Student: The target is an archaeal PINc nucleotide binding protein: MDIVVDANILFSALIKDDHIRGLLLFIKHKIYVPEFILDEINKYKEEIIKRGNISEEEFKEVFNEILENSKINIVPKEDFESYIGKAREISPDLKDIHYFALALKLNCPICSDDKDFKRQDKVKILKTSEVDIY

The starting antibody Fv is: VH: QVQLQHSGGGLEQPGGSLRISCAASGFNFSIYRFSWVRQAPGKGLQWVSTISDVGDTEHYADSVRGRFTVSRDTSKNMVYLQMNSLRVEDTALYYCVKQKNFRDFWGQGTLVTVSS VL: DIQMTQSPATLSVSPGETVTLSCRASQSVDYSWAWYRHKAGQAPMILVSGNDFFPSGAPARFSGSGYGTEFTLTITSLQSEDFAVYYCLQYKNAPWTFGQGTKVEVK

Structure prediction before any mutation:
Amino acid sequence: MDIVVDANILFSALIKDDHIRGLLLFIKHKIYVPEFILDEINKYKEEIIKRGNISEEEFKEVFNEILENSKINIVPKEDFESYIGKAREISPDLKDIHYFALALKLNCPICSDDKDFKRQDKVKILKTSEVDIY
Amino acid sequence: QVQLQHSGGGLEQPGGSLRISCAASGFNFSIYRFSWVRQAPGKGLQWVSTISDVGDTEHYADSVRGRFTVSRDTSKNMVYLQMNSLRVEDTALYYCVKQKNFRDFWGQGTLVTVSS
Amino acid sequence: DIQMTQSPATLSVSPGETVTLSCRASQSVDYSWAWYRHKAGQAPMILVSGNDFFPSGAPARFSGSGYGTEFTLTITSLQSEDFAVYYCLQYKNAPWTFGQGTKVEVK
């Protein structure tokens, strides 16, 4: 089952959460994230570096390792932007509309441990503990 | 070894049609999106068209929309650009570009010349 | 459409020098920019992107910086293969647009 992951899942892998990193590296299904995730990672880069107690060089190495060794597919916004209007109608928080638009386009669940994502019933939300890696 | 082999370039007259092709090898074709980028003589680079990894989404520059069609055939590892209603300004070296996660790899290009 | 304007148009330098090329977008593209090197007779090569901190295959002497409307490419210790034309690209909004090019030539 293919999935969309939210920003916090990727942030956890960047600060070396072994459980989340293992999920991203070993899952058999395709992982999708909207292009918007790059804006969020860049916005919080310095905070991630500080919290992970890593250098900027280490941050870049981990980021590239995750992209090269996982099934993460960063989806350009042009491929799903026609779903933004519908996503705005259902997303509980406007900051998350890109994740919902992508999930609507792909007709797949969002993986998120943020309970606010579950405050709608049009897109299935899975916690990280609920994702089957096989 | 990653390779993008171009074919199908040549000379056409205005109003004519031509299909150019890009044969991929040395990597998993099915997970990559592809773009066509062209360079007219003495000019810079111009994005022309893009096709998604599964082929469900196509994008075109305004200058070619309605005249060009991008397509892919996963069973043959091929990307195509069908160019109809050719104009003199379509004369360019056409590059096939393999893309994933904002990383890319460019083929050597194929020359399309449109003249009377 | 977002216009990309490069400066300088041409730069004459000696091997081993460090140079900085500039690109300006007509509106914000945030981090959605890239730099390419294009040598005559060869395919263009991506060097750096704002959203790609260390692109595969590009030599370490290439670095990019910028956000919004102004971006730079810095090339440390110019090599013989670096005498070429350089293009910036924005991929924030379709149509994706390149700058007009900066030619780096031997002095």

Tutor: Every complex here is a computed model, and every binding outcome is a prediction rather than a measurement.

Student: Numbering each chain sequentially, round 1 is VH R33I + VL N51L. R33 rests on target P76 and salt-bridges D79; N51 touches target L38 and hydrogen-bonds to N42. Does this make a better binder?

Tutor: No, a far worse one is predicted, with no reliable docking. Both hydrophobic replacements give up polar bonds, but their effects can't be separated.

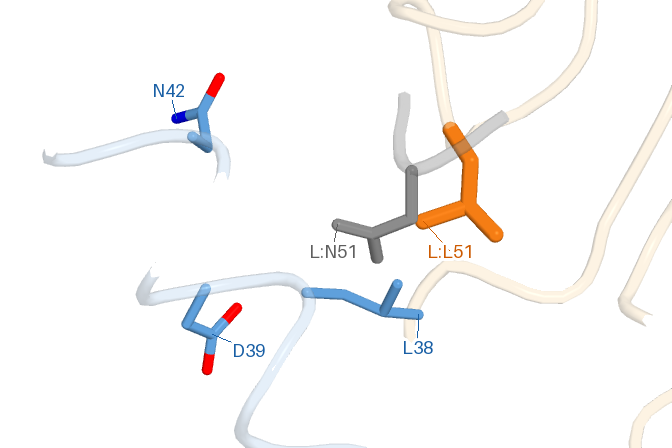
VL N51L beside target L38, D39 and N42, with the old side chain gray, the new one orange and target residues blue. Here and below, any dashes link polar atoms that lie close in one sampled model; only those that persist from model to model count as bonds in the text.

Student: Round 2 is VH R103I + VL N51S. R103, in CDR-H3, hydrogen-bonds to target N64 and salt-bridges E68, while N51 meets L38 and N42. Is this variant worse than the parent sequence?

Tutor: Yes, much worse in the prediction, and its placement is uncertain. Isoleucine cannot pair with E68 and serine offers less surface, so either could matter.

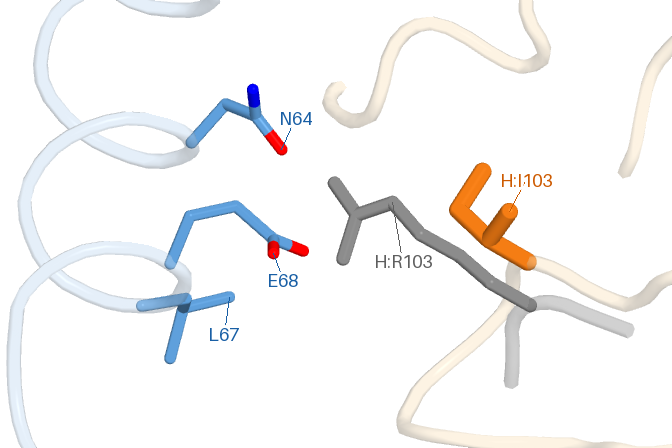
VH R103I near target N64, L67 and E68.

Student: Take VH R33K + VL K92E. R33 pairs with target D79; K92 pairs with target D39 and bonds through its backbone to K77, a nearby like charge. Would the complex be more or less stable?

Tutor: Far less stable, as modelled. K33 finds no lasting contact and E92 only grazes target E78. The antibody shifts, with CDR-H1 reaching target E68 and K71 while CDR-H2 loses contacts with E78, D79 and K105. Either mutation might unseat it.

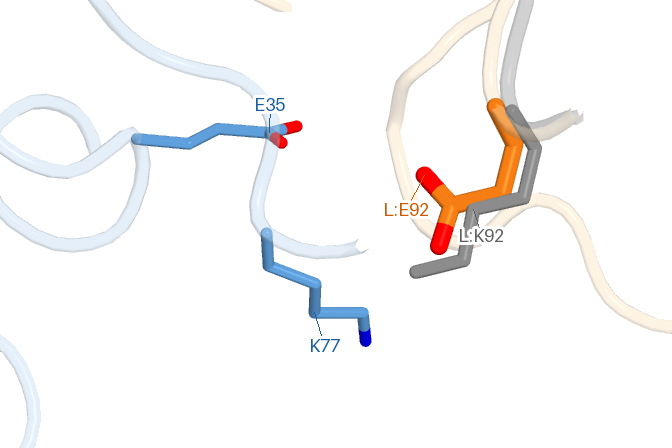
VL K92E with target E35 and K77, the old binder overlaid on the new pose.

Student: How would you classify VL K92Y alone, replacing that same partner of target D39 and K77: enhancing, neutral or detrimental?

Tutor: Detrimental to predicted affinity. Tyrosine keeps the backbone bond to K77, but the salt bridge goes, as does VL A94's bond to target E78. Relieving the repulsion with K77 apparently doesn't compensate.

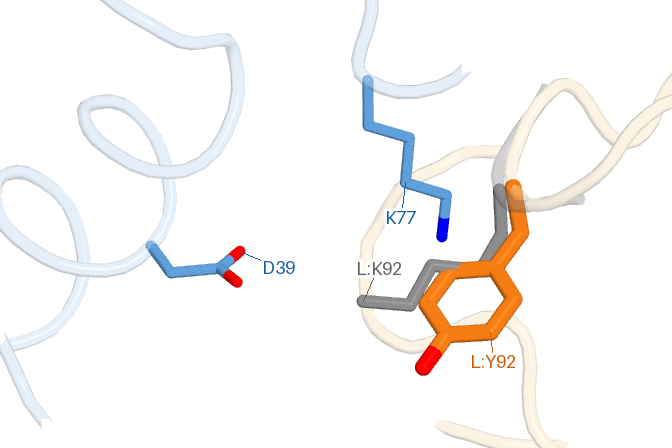
VL K92Y near target D39 and K77.

Student: Next is VL F53Q + W96G. F53 lies against target N42, F59, K60 and F63, and W96 against E78. Would these be worth keeping?

Tutor: No, predicted binding declines sharply, and no trustworthy arrangement emerges. Removing both aromatics probably costs too much packing, though neither can be singled out.

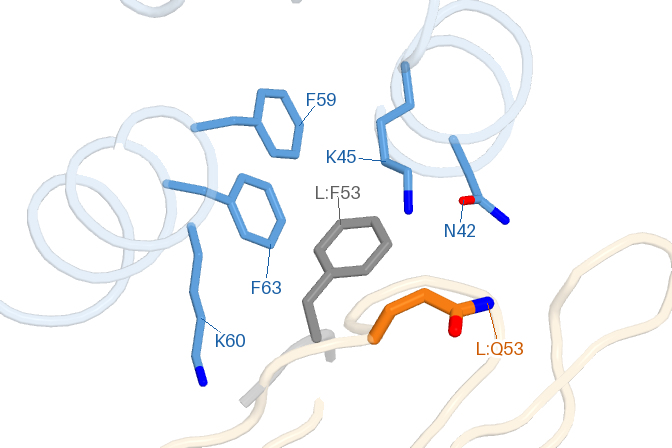
VL F53Q among target N42, K45, F59, K60 and F63.

Student: Does VL N51F, replacing the CDR-L2 asparagine that touches target L38 and bonds to N42, make a better binder?

Tutor: Yes, the prediction improves, and this becomes the parent sequence. The ring covers helical target residues L38, D39 and N42. VH N101 gains packing on target L67, and VL D52 a backbone bond to K60. Broad packing seems to outweigh the hydrogen bond. VL K92's bridge to D39 disappears too, so it is evidently dispensable here.

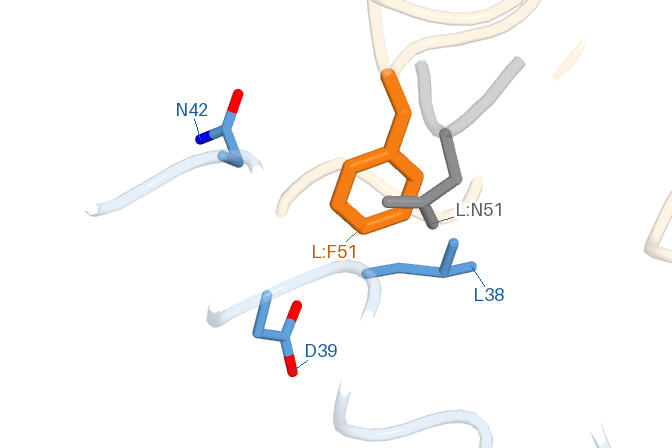
VL N51F against target L38, D39 and N42.

Student: In VL P55L, the original CDR-L2 proline rests on target N64. Is the variant worse than the parent sequence?

Tutor: No, it's predicted to be better, and it carries forward. Leucine reaches target K60 as well as N64, and the backbones of VL L55 and F53 now hydrogen-bond to N64. Unlike proline, leucine has a backbone NH and allows more freedom, which may help the loop settle against the helix.

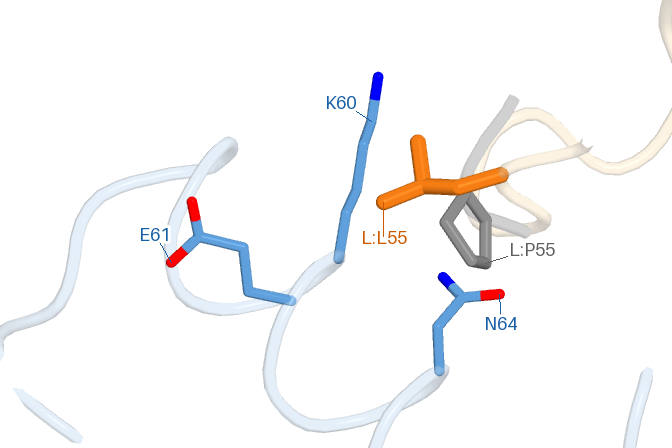
VL P55L near target K60, E61 and N64.

Student: VH R103 is the salt-bridge partner of target E68. If R103I went in by itself, would the complex be more or less stable?

Tutor: Much less stable by prediction, with no dependable binding mode. This isolates a mutation from round 2, and suggests the long, positive side chain is an anchor.

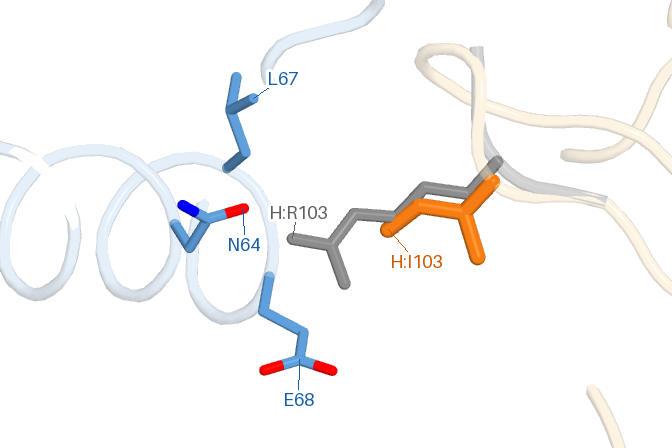
VH R103I beside target N64, L67 and E68.

Student: Classify VH T57L + K100R. T57 leans on target D79, while K100 hydrogen-bonds to target N73 and the backbone of I72.

Tutor: Enhancing, in the model, so both join the parent sequence. L57 still leans on D79. R100 keeps lysine's bonds, adds the target backbone at L67, N69 and S70, and packs against S70. VH I31 also reaches S70 and VH N101 bonds to L67's backbone, though VL W96 loses a bond to E78. Arginine's branched tip plausibly suits this loop's carbonyls, but neither mutation is tested alone.

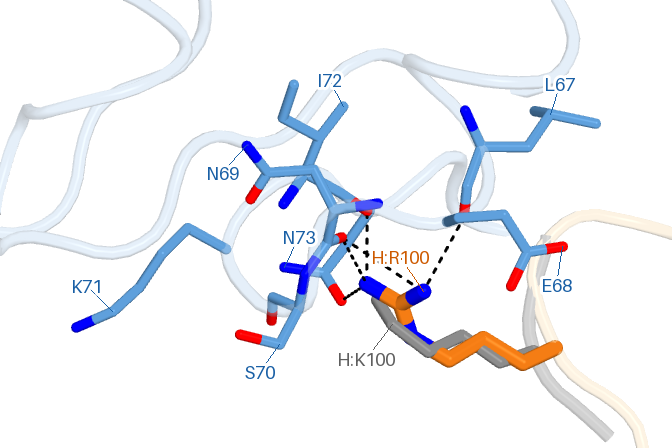
VH K100R along target residues L67 through N73.

Student: VL F53 now nestles among target L38, I41, N42, F59 and F63, its backbone bonded to N64. Would F53Y be worth keeping?

Tutor: No, predicted binding declines. Tyrosine keeps those contacts and adds a bond to L38's backbone, but VH I31 leaves target S70, and VH R100 loses backbone bonds at N69 and S70. Fitting a hydroxyl into this largely hydrophobic pocket may nudge the whole antibody.

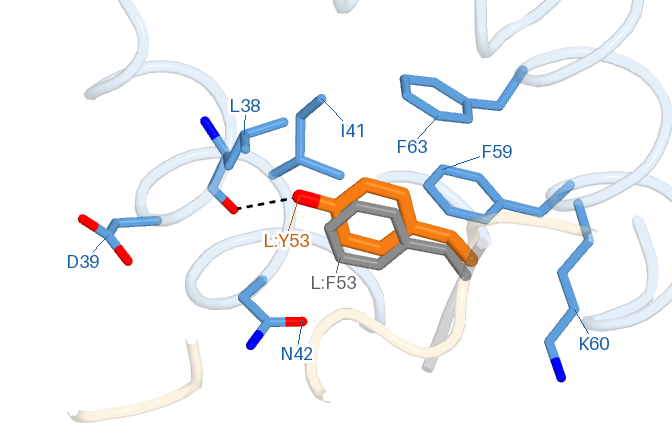
VL F53Y among target L38, D39, I41, N42, F59, K60 and F63.

Student: Does VL F51Y, changing the ring that covers target L38, D39 and N42, make a better binder?

Tutor: No, a worse one is expected. The packing stays and a hydrogen bond to D39 appears, yet VH I31 and R100 lose contacts around target N69 and S70. The local contacts don't explain the decline, but an extra hydrogen bond clearly guarantees nothing.

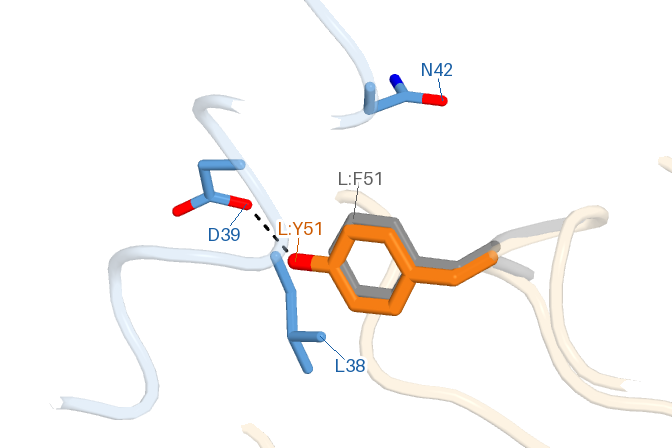
VL F51Y against target L38, D39 and N42.

Student: VH F102, in CDR-H3, sits against target E35, L38, I74 and P76. Is F102G worse than the parent sequence?

Tutor: Yes, it's predicted to be worse. Glycine holds no persistent contact, VH R33 loses a salt bridge it has acquired with target E78, and contacts at N69 and S70 slip again. Removing the ring probably leaves a hollow.

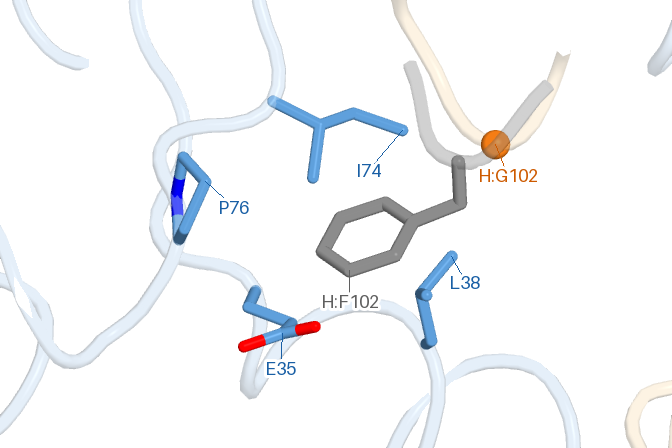
VH F102G near target E35, L38, I74 and P76.

Student: Consider VH R100K + VL F53V. R100 grips the target backbone from L67 to I72, and F53 fills the pocket by target F59 and F63. More or less stable?

Tutor: Far less stable, the prediction says, with no convincing placement. Lysine serves in earlier parent sequences, so I suspect valine is too small for the pocket, but the pair can't prove it.

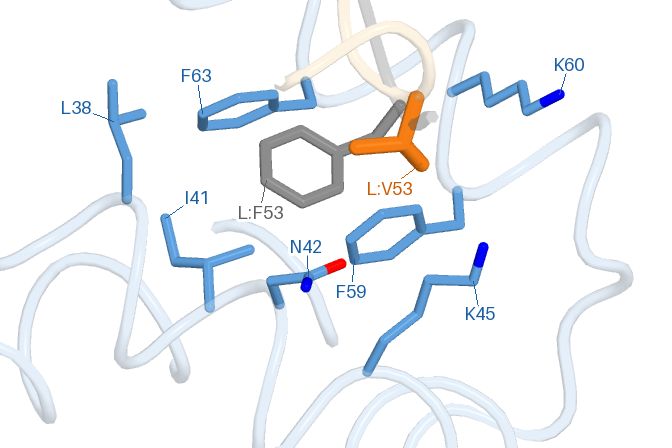
VL F53V among target L38, I41, N42, K45, F59, K60 and F63.

Student: How would you classify VH S52G, where the CDR-H2 serine only brushes target D79?

Tutor: Detrimental to modelled affinity. Glycine makes no regular contact. VH L57 gains packing on target K105, but VH D56 loses its salt bridge there, and contacts at target N69 and S70 drop away. Serine may help hold the loop's shape.

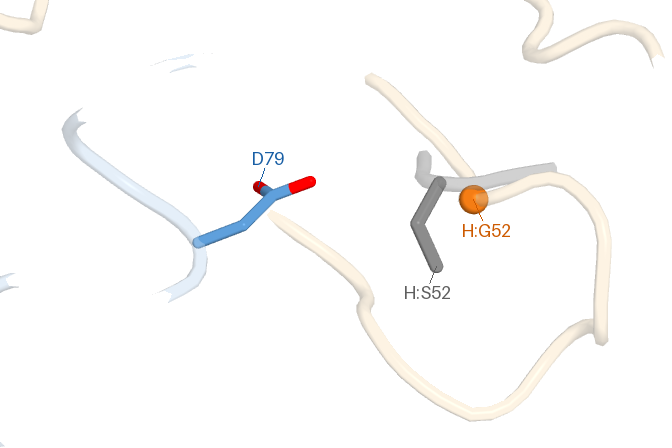
VH S52G near target D79.

Student: Would VH F102W be worth keeping, in place of the phenylalanine against target E35, L38, I74 and P76?

Tutor: No, computed binding falls. Tryptophan touches the same residues, but VH R100 loses backbone bonds at target L67 and N69, and VH I31 leaves S70. With glycine also worse, the site seems sized for phenylalanine.

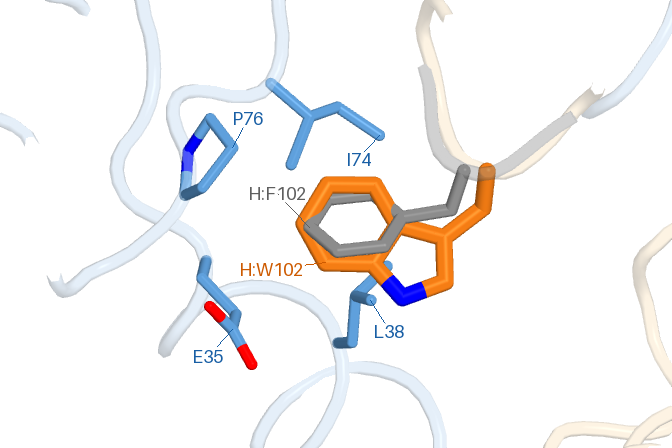
VH F102W against target E35, L38, I74 and P76.

Student: VH R33 now rests on target P76 and salt-bridges both E78 and D79. Does R33I alone make a better binder?

Tutor: No, a far worse one is predicted. Isoleucine keeps no stable contact, and VH D56's bridge to target K105 goes, along with contacts at N69 and S70. This acidic patch probably needs arginine's charge and reach.

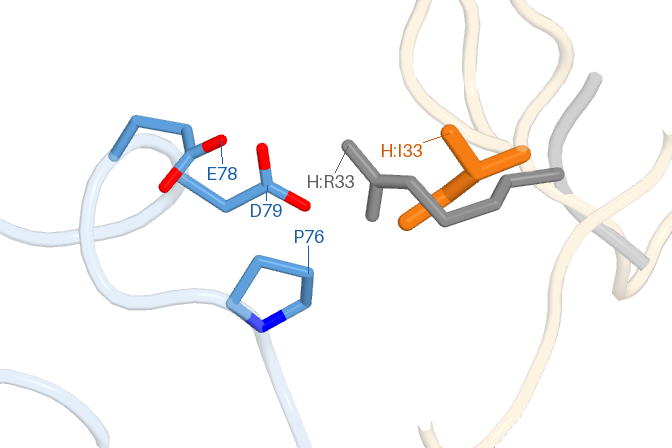
VH R33I near target P76, E78 and D79.

Student: Which design comes out best?

Tutor: The one carrying VL N51F + P55L and VH T57L + K100R. It is predicted to bind far better than the start, with a confidently modelled interface: VH: QVQLQHSGGGLEQPGGSLRISCAASGFNFSIYRFSWVRQAPGKGLQWVSTISDVGDLEHYADSVRGRFTVSRDTSKNMVYLQMNSLRVEDTALYYCVKQRNFRDFWGQGTLVTVSS VL: DIQMTQSPATLSVSPGETVTLSCRASQSVDYSWAWYRHKAGQAPMILVSGFDFFLSGAPARFSGSGYGTEFTLTITSLQSEDFAVYYCLQYKNAPWTFGQGTKVEVK

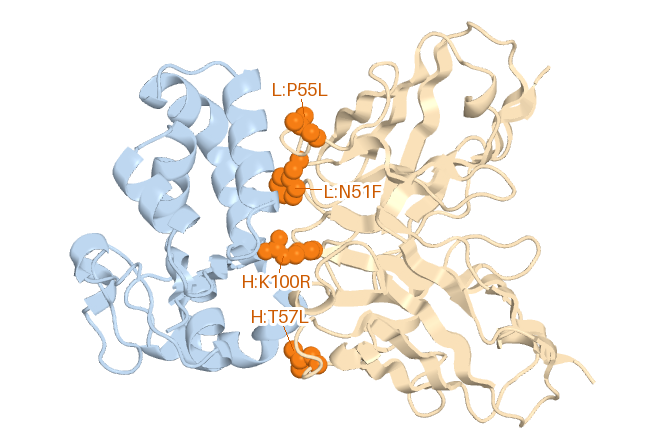
The final complex, target pale blue and binder pale orange, with side chains that differ from the start as orange spheres.

Student: So what does this target want from a binder?

Tutor: The predictions favor arginines facing its acidic residues: VH R33 at E78 and D79, and VH R103 at E68. They favor phenylalanine at VL 51 over target L38, D39 and N42, at VL 53 by target F59 and F63, and at VH 102 against target I74 and P76. Leucine at VL 55 suits target K60 and N64. VH R100, reaching the target's backbone around S70, is favored together with VH L57.

They argue against hydrophobic replacements for VH R33 or R103, tyrosine at VL 51, 53 or 92, glycine at VH 52, and either glycine or tryptophan at VH 102. Snug packing and well-placed charges appear to matter more than an added hydroxyl or extra bulk.